Substitutions in a nanobody against an Alkaliphilus DUF3189 protein

The target was a DUF3189 family protein from Alkaliphilus, possibly just one domain of it. Its binding site combined a largely hydrophobic strand with neighbouring helices and loops.

Target sequence: MKYIYVFKKNDYAALLAAYIHLKMDYKHIKTKAIEPMKLFFMGIDHKLNEVYIIKSSCKIKILINILNGLATIFNHSIIIINLSKYDSFFYRINKKELNRSINKRMLEWRL

Starting nanobody: DVQLVESGGGLVQPGGSLRLSCAASESTLGGYMMAWYRQGPGEQRELVAVIFTDGSTKYADSVKGRFTISRDNAKNMVYLLMSNLRPEDTAVYYCNRNFFSPWGQGTQVTVSS

Here is the predicted structure of the unmutated complex.
Amino acid sequence: MKYIYVFKKNDYAALLAAYIHLKMDYKHIKTKAIEPMKLFFMGIDHKLNEVYIIKSSCKIKILINILNGLATIFNHSIIIINLSKYDSFFYRINKKELNRSINKRMLEWRL
Amino acid sequence: DVQLVESGGGLVQPGGSLRLSCAASESTLGGYMMAWYRQGPGEQRELVAVIFTDGSTKYADSVKGRFTISRDNAKNMVYLLMSNLRPEDTAVYYCNRNFFSPWGQGTQVTVSS
Repeated sequence: MKYIYVFKKNDYAALLAAYIHLKMDYKHIKTKAIEPMKLFFMGIDHKLNEVYIIKSSCKIKILINILNGLATIFNHSIIIINLSKYDSFFYRINKKELNRSINKRMLEWRL
Repeated sequence: DVQLVESGGGLVQPGGSLRLSCAASESTLGGYMMAWYRQGPGEQRELVAVIFTDGSTKYADSVKGRFTISRDNAKNMVYLLMSNLRPEDTAVYYCNRNFFSPWGQGTQVTVSS
């Protein structure tokens, strides 16, 4: 299974979601500028799922359609997690609420 | 920047053994999750083995019991010991580190009589 976290503006939220999924210490996330429209490998979870992030330069729905189309053509099992909720100014400046919200979503997905 | 170099591939007979090596020239591999992948002719790249930061390991079912992933942090090396090789193990083998690691050139393993 391949998990793909898609986002547009909030690089920290994407890194945080991947760290939480991989059960890594997210108190020490190294910030990195993320090049748009490139699939970045973040790691493998203990269920042998691959975890990726991808920053969109287009509307998120367009990127999601592209990813689903590629998965169908190559017969890949993918799960797309849309993080565009966290592109808002509120979540970009309020890391406490961001952390709480992402942790809640990860529990709901049993990640 | 992480640049990973795979080595140790070659031509072997069925039932043979090889040890693959993975090195980085300018980055540490210790403290990272490391994995081996392979890509056969006309196939998708597939996960073969993983070693996690706590030293635990997991394997694809197709190689379980025949392949062993290990690391030597003092030498900054990751290994894949392949035993009882089969023709279907013929592939280019790649190592990968988590976090923004580009794919290297890989090392060719050919199992043929």

All structures and binding effects described here were inferred by computation, and none was observed in an experiment. Numbering runs sequentially along each chain and follows no antibody scheme.

The strand ran from target F40 to D45, followed by a loop bearing H46, with Y19, L22 and M24 nearby. The starting nanobody laid CDR3 along the strand and CDR2 against the loop. It served as the first baseline, the best design so far, from which each variant was made and against which it was judged.

1. F52A/Y59F changed CDR2, where F52 rested against target D45 and H46, and Y59 grazed target L48. Predicted affinity fell sharply, and no reliable pose emerged. Alanine probably left the loop uncovered, though the paired substitution clouded the cause.

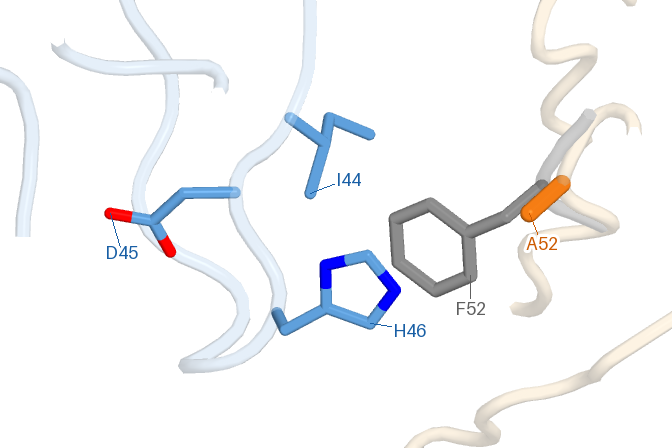
F52A overlaid on the earlier pose near target I44, D45 and H46, with the old side chain gray, the new one orange and target residues blue. Throughout, dashed lines are the polar contacts of just the one model drawn; a bond that most other predictions lack is treated as absent in the text.

2. In K58L/Y59N/F99Q, the outgoing K58 hydrogen-bonded to the backbone of target H46, Y59 brushed target L48, and F99 in CDR3 lay against target Y19, M24 and M42. The variant ranked far lower and could not be placed with confidence. Leucine's side chain cannot donate a hydrogen bond, and polar glutamine may have suited the greasy patch poorly.

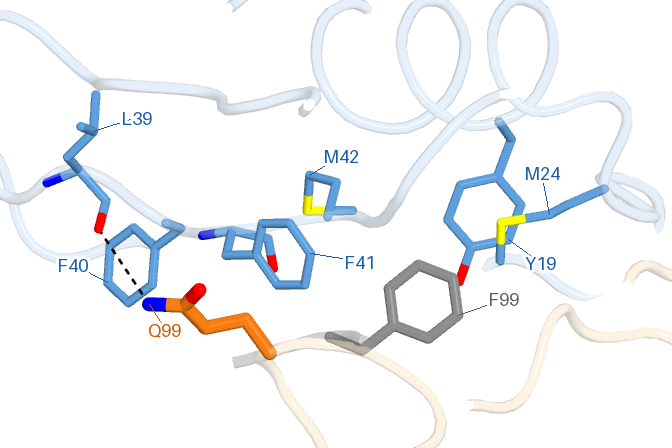
F99Q beside target Y19, M24, F41 and M42.

3. S56D/K58Y replaced a serine at the edge of target H46 and the lysine bonded to its backbone. Predicted affinity dropped steeply, with no dependable pose. Aspartate may have been repelled by target D45, or rigid tyrosine may have lacked lysine's reach.

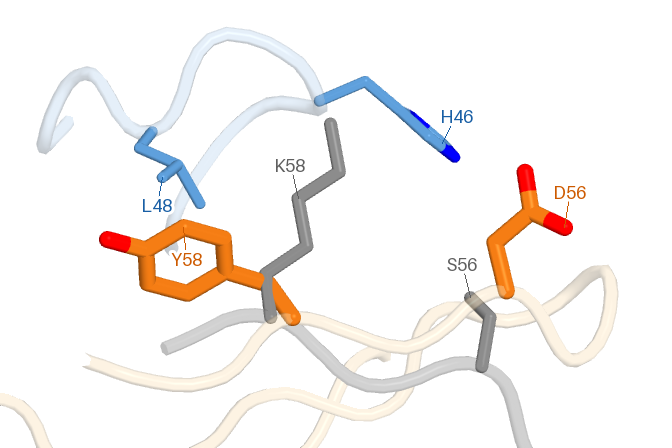
K58Y and S56D near target H46 and L48.

4. M33N/F99V altered CDR1's M33, which covered target F41, G43 and I44, and F99, which contacted target Y19, M24 and M42 and paired with the F41 backbone. This variant ranked higher and became the baseline. N33 hydrogen-bonded to the backbone of target L22, while V99 kept the hydrophobic partners without the backbone bond. Binder G31 bonded to target D25 and binder Y32 met target Y19 and M24, as framework contacts with target E50 and L48 disappeared. The smaller side chains together may have let CDR1 settle closer.

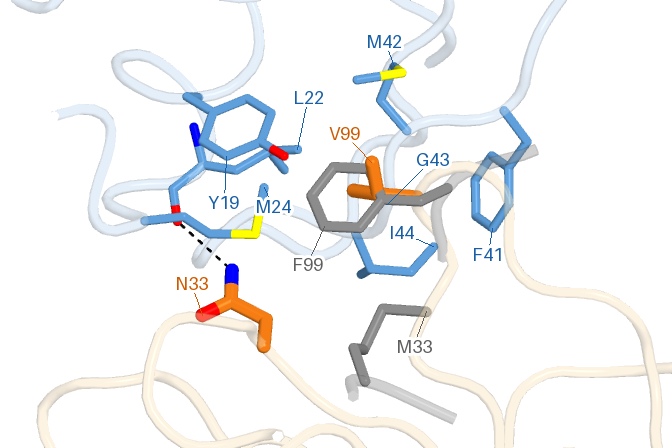
F99V and M33N among target Y19, L22, M24, F41 and M42.

5. Y32F/V50M/V99F involved Y32, against target Y19 and M24; V50, skimming target I44 and L48; and V99, on target Y19, M24 and M42. Predicted affinity fell. F32 kept the same partners, M50 leaned on target I44, and F99 additionally reached target A18 and L22. However, binder G31 lost its bond to target D25, so the added bulk may have nudged CDR1 away.

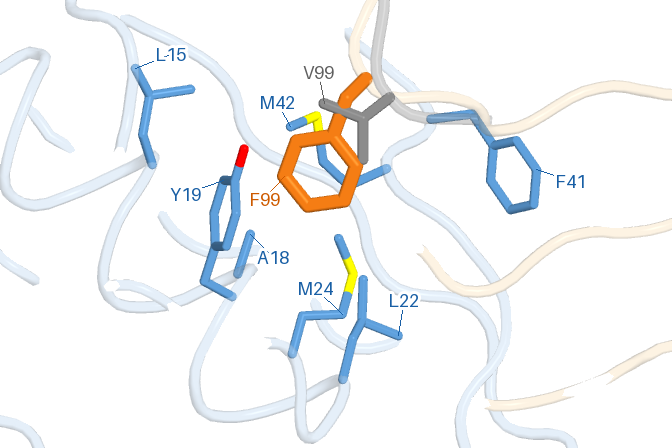
V99F with target A18, Y19, L22, M24 and M42.

6. Y32L/F52P exchanged the aromatic rings lying on target Y19 and M24 and on target D45 and H46, respectively. The design ranked much lower. The nanobody adopted a different pose in which neither new residue kept steady contact, suggesting that one or both rings had helped orient it.

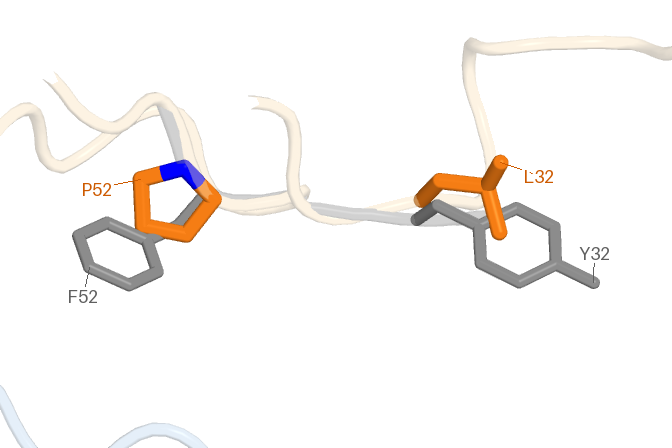
F52P and Y32L, with the earlier binder superimposed on the variant's pose.

7. Y32P/V50R/F52M changed the same rings along with V50, at the fringe of target I44 and L48. A large fall in predicted affinity followed, and the pose was uncertain. Besides the loss of the rings, proline could have distorted CDR1, and arginine brought charge toward a hydrophobic surface.

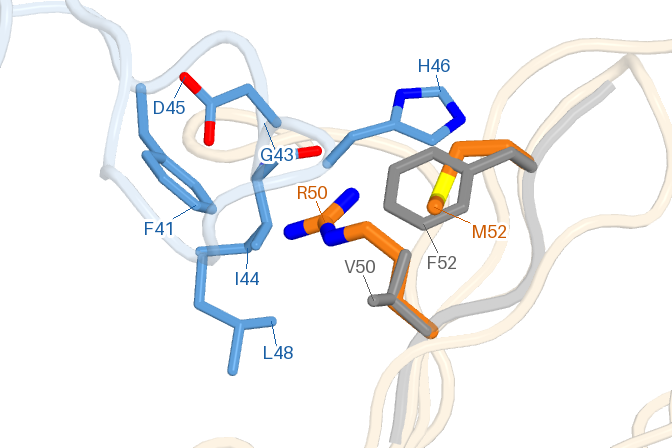
F52M and V50R overlaid on the earlier pose near target I44, D45, H46 and L48.

8. F52Q/N98W replaced the ring on target D45 and H46 and a CDR3 asparagine against target F41 and G43. It ranked far lower, without a convincing pose. Tryptophan may have been too large to lie so near the strand, although losing F52 could also explain the result.

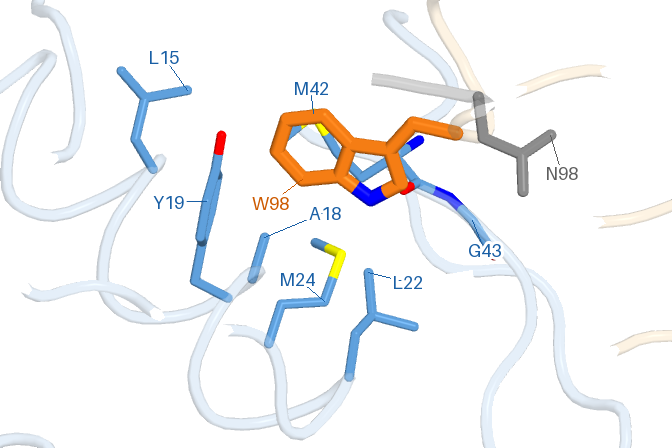
N98W overlaid on the earlier pose near target Y19, L22, M42 and G43.

9. T53V/V99W changed T53, which hydrogen-bonded to the backbone of target K23, and V99, on target Y19, M24 and M42. Predicted affinity declined. V53 still touched target M24 but had no hydroxyl for the bond. W99 contacted target L15, F40 and M42 and paired with the F41 backbone, and binder D54 bonded to target H46. These gains apparently did not offset the losses, which included binder N98's contact with target F41.

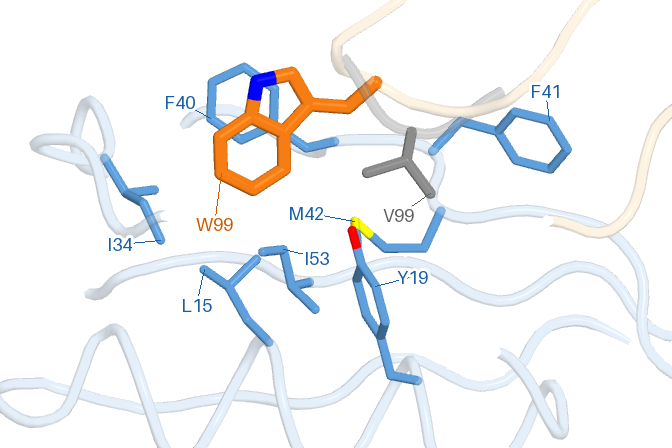
V99W amid target L15, F40, F41 and M42.

10. G31Y/K58R replaced G31, backbone-bonded to target D25, and K58, which by then only lay against target L48. Predicted affinity rose, making this the new baseline. Y31 rested on target H28, and R58 bonded to the backbone of target H46 while touching H46 and L48. Binder Y32 loosened from target Y19 and M24. The new ring contact, arginine's long reach to the backbone, or both could have accounted for the gain.

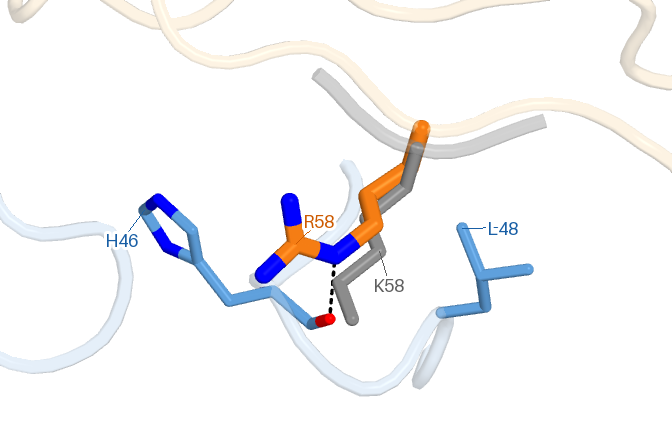
K58R next to target H46 and L48.

11. F52V/T53V altered the ring on target D45 and H46 and a threonine now only brushing target K23 and M24. The variant ranked much lower. The pose changed, leaving V52 just within reach of target F41 and V53 without a stable partner. Valine was probably too short to stand in for the ring.

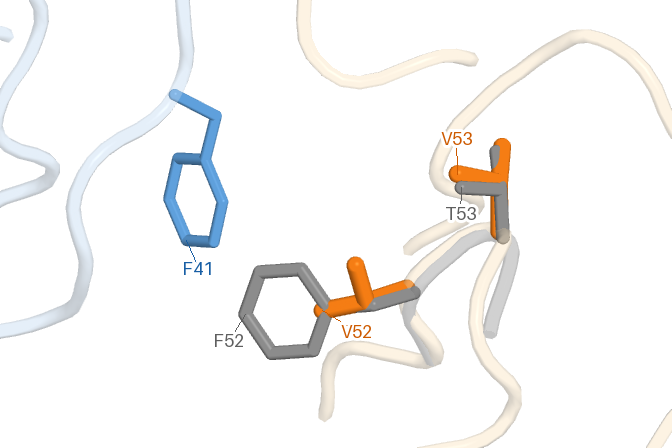
F52V and T53V near target F41, with the earlier binder superimposed on the variant's pose.

12. N33K/N98Y replaced the asparagine bonded to the backbone of target L22 and the one against target F41 and G43. Predicted affinity fell heavily, and no trustworthy pose was found. Lysine may have overshot the backbone partner, while tyrosine may have crowded the strand.

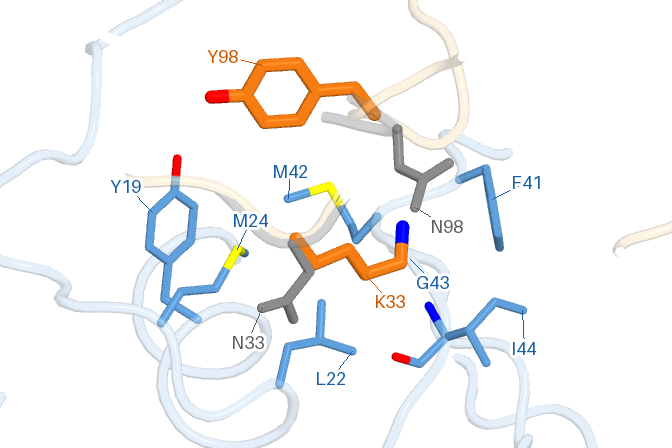
N33K and N98Y overlaid on the earlier pose near target L22, M24, F41 and G43.

13. Y32N/V99I/F100R changed Y32, loosely near target Y19, M24, H28 and K30; V99, on target M42; and F100, against target L15, K32 and F40. It ranked far lower, with its placement unresolved. Arginine was a plausible cause, since it put positive charge beside hydrophobic residues and a lysine.

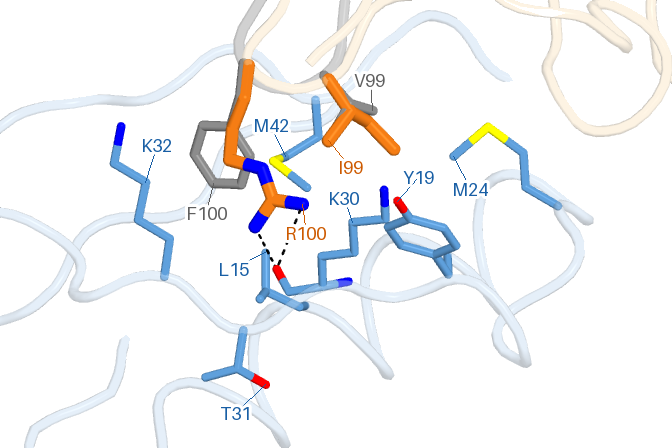
F100R and V99I near target L15, Y19, K32 and M42.

14. F52M/R58H/V99Y replaced F52, on target D45 and H46; R58, bonded to the target H46 backbone; and V99, on target M42. Predicted affinity dropped sharply. Yet M52 and H58 kept their predecessors' contacts, and Y99 engaged target F40, F41 and M42. Binder S56 lost a bond to target H46 and binder N98 left the strand, but other contacts formed, so the size of the fall was not well explained.

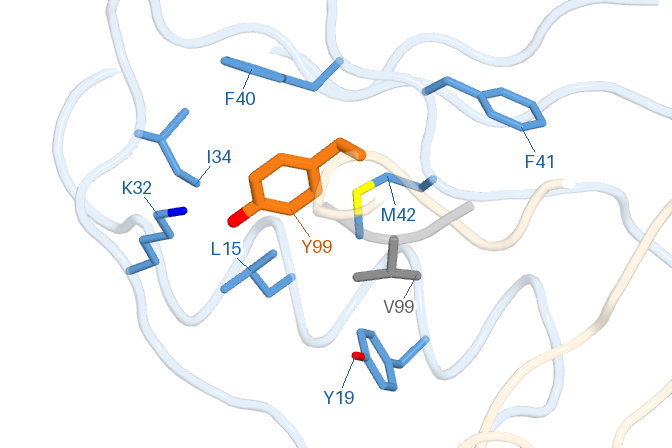
V99Y against target F40, F41 and M42.

15. E26Q/Y32G changed peripheral CDR1 residues: E26 grazed target K30, and Y32 skimmed target Y19, M24, H28 and K30. The variant ranked much lower and yielded no reliable pose. Such light contacts hardly explained this; perhaps Y32 also supported the shape of its own loop.

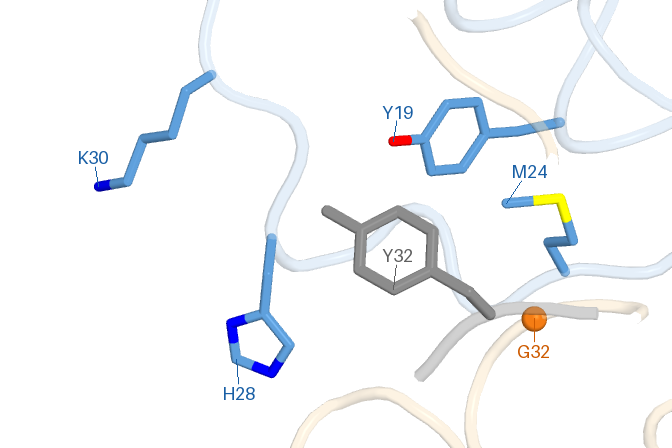
Y32G near target Y19, M24, H28 and K30.

16. N33I/F52Q replaced the asparagine bonded to the target L22 backbone and the ring on target D45 and H46. Predicted affinity fell a long way, leaving the pose in doubt. Isoleucine's side chain could not make that bond and glutamine offered no ring, so either might have been responsible.

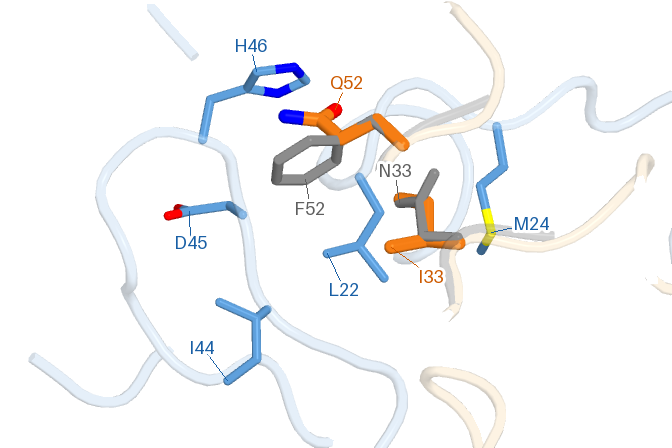
N33I and F52Q overlaid on the earlier pose near target L22, M24, D45 and H46.

17. E26L/M34V/N98G altered E26, at the margin of target K30; M34, which had no steady target contact; and N98, against target F41 and G43. It ranked higher and took over as the baseline. L26 and V34 made no lasting contact, and G98 only skimmed the strand. However, binder N33 gained a bond to the target I44 backbone, and binder Y32 and L47 regained target M24 and L48, respectively, while binder S56 lost its bond to target H46. Glycine may have allowed closer seating, though it was not tested alone.

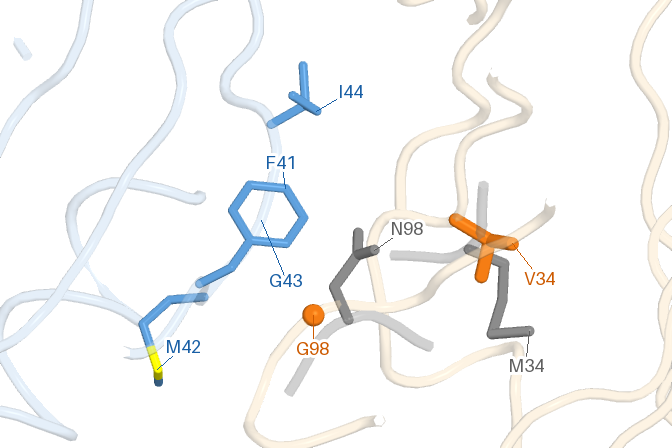
N98G and M34V near target F41, M42, G43 and I44.

18. N96F/G98F changed N96, in light contact with target F41, and G98, which skimmed target F41, M42 and G43. Predicted affinity decreased greatly. F96 found no stable partner, while F98 spread over target F41 through I44. Binder N33 and V99 lost their bonds to the backbones of target I44 and F41, respectively, suggesting that the ring at 98 wedged the chains apart.

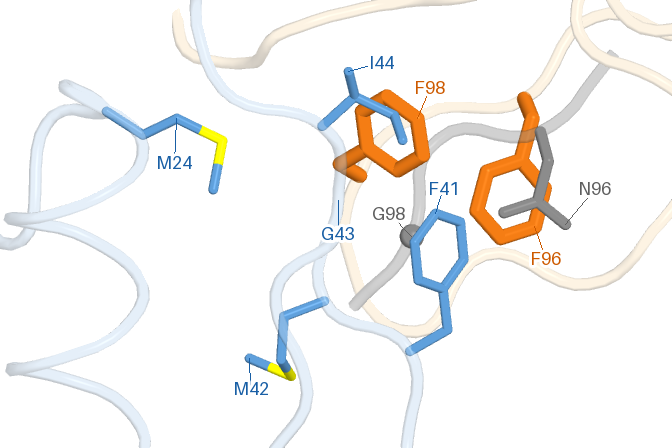
G98F and N96F along target F41, M42, G43 and I44.

19. Y31L/V99G/F100M replaced Y31, on target H28; V99, touching target Y19 and M42 and backbone-bonded to F41 and M42; and F100, among target L15, K32, I34, F40 and I53. The variant ranked lower. L31 lost target H28, and G99 kept only the M42 bond. M100 bonded to the target F41 backbone and gained M42 but gave up L15 and K32. Thinner hydrophobic coverage probably outweighed the contacts gained elsewhere.

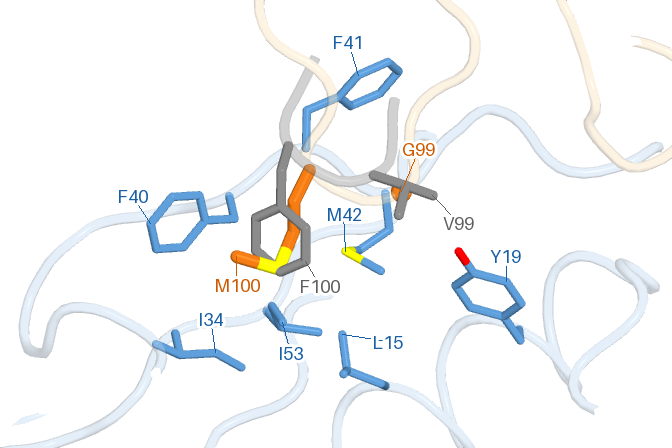
F100M and V99G among target L15, Y19, I34, F40, M42 and I53.

The best design was variant 17, carrying E26L/G31Y/M33N/M34V/K58R/N98G/F99V. It ranked far higher than the start, and its interface was predicted with confidence.

Final nanobody: DVQLVESGGGLVQPGGSLRLSCAASLSTLGYYNVAWYRQGPGEQRELVAVIFTDGSTRYADSVKGRFTISRDNAKNMVYLLMSNLRPEDTAVYYCNRGVFSPWGQGTQVTVSS

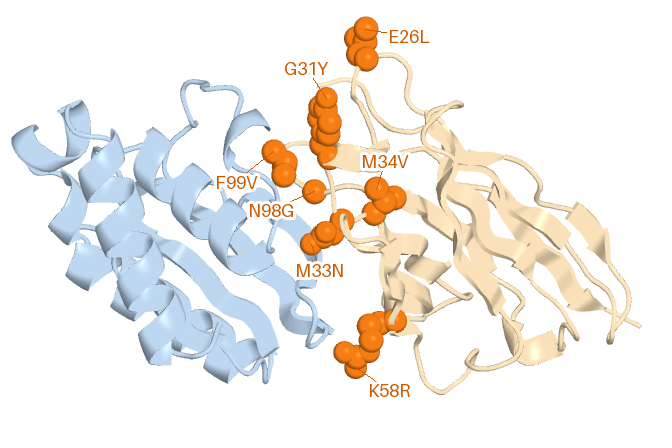
The final complex, with the target pale blue, the binder pale orange and side chains that differ from the start as orange spheres.

Because substitutions always came in groups, the preferences at single positions remained inferences. Along the strand, the predictions favored a closely fitting CDR3: glycine at 98, a compact valine at 99 pairing with the backbone of target F41 and M42, and phenylalanine at 100 covering the patch around target L15, I34 and F40. They also favored polar side chains that reached the target's backbone, namely N33 to L22 and I44, T53 to K23, and R58 to H46. Around these sat binder rings, with Y31 on target H28, Y32 on target M24 and F52 on target D45 and H46, while binder L47 and V50 covered target I44.

The predictions disfavored aromatic residues at 98, a return to a ring at 99, and charge at 50 or 100. Every variant that replaced binder Y32, N33, F52, T53 or F100 also ranked lower. Overall, this target appeared to favor close backbone hydrogen bonding flanked by well-placed rings over extra bulk against its strand.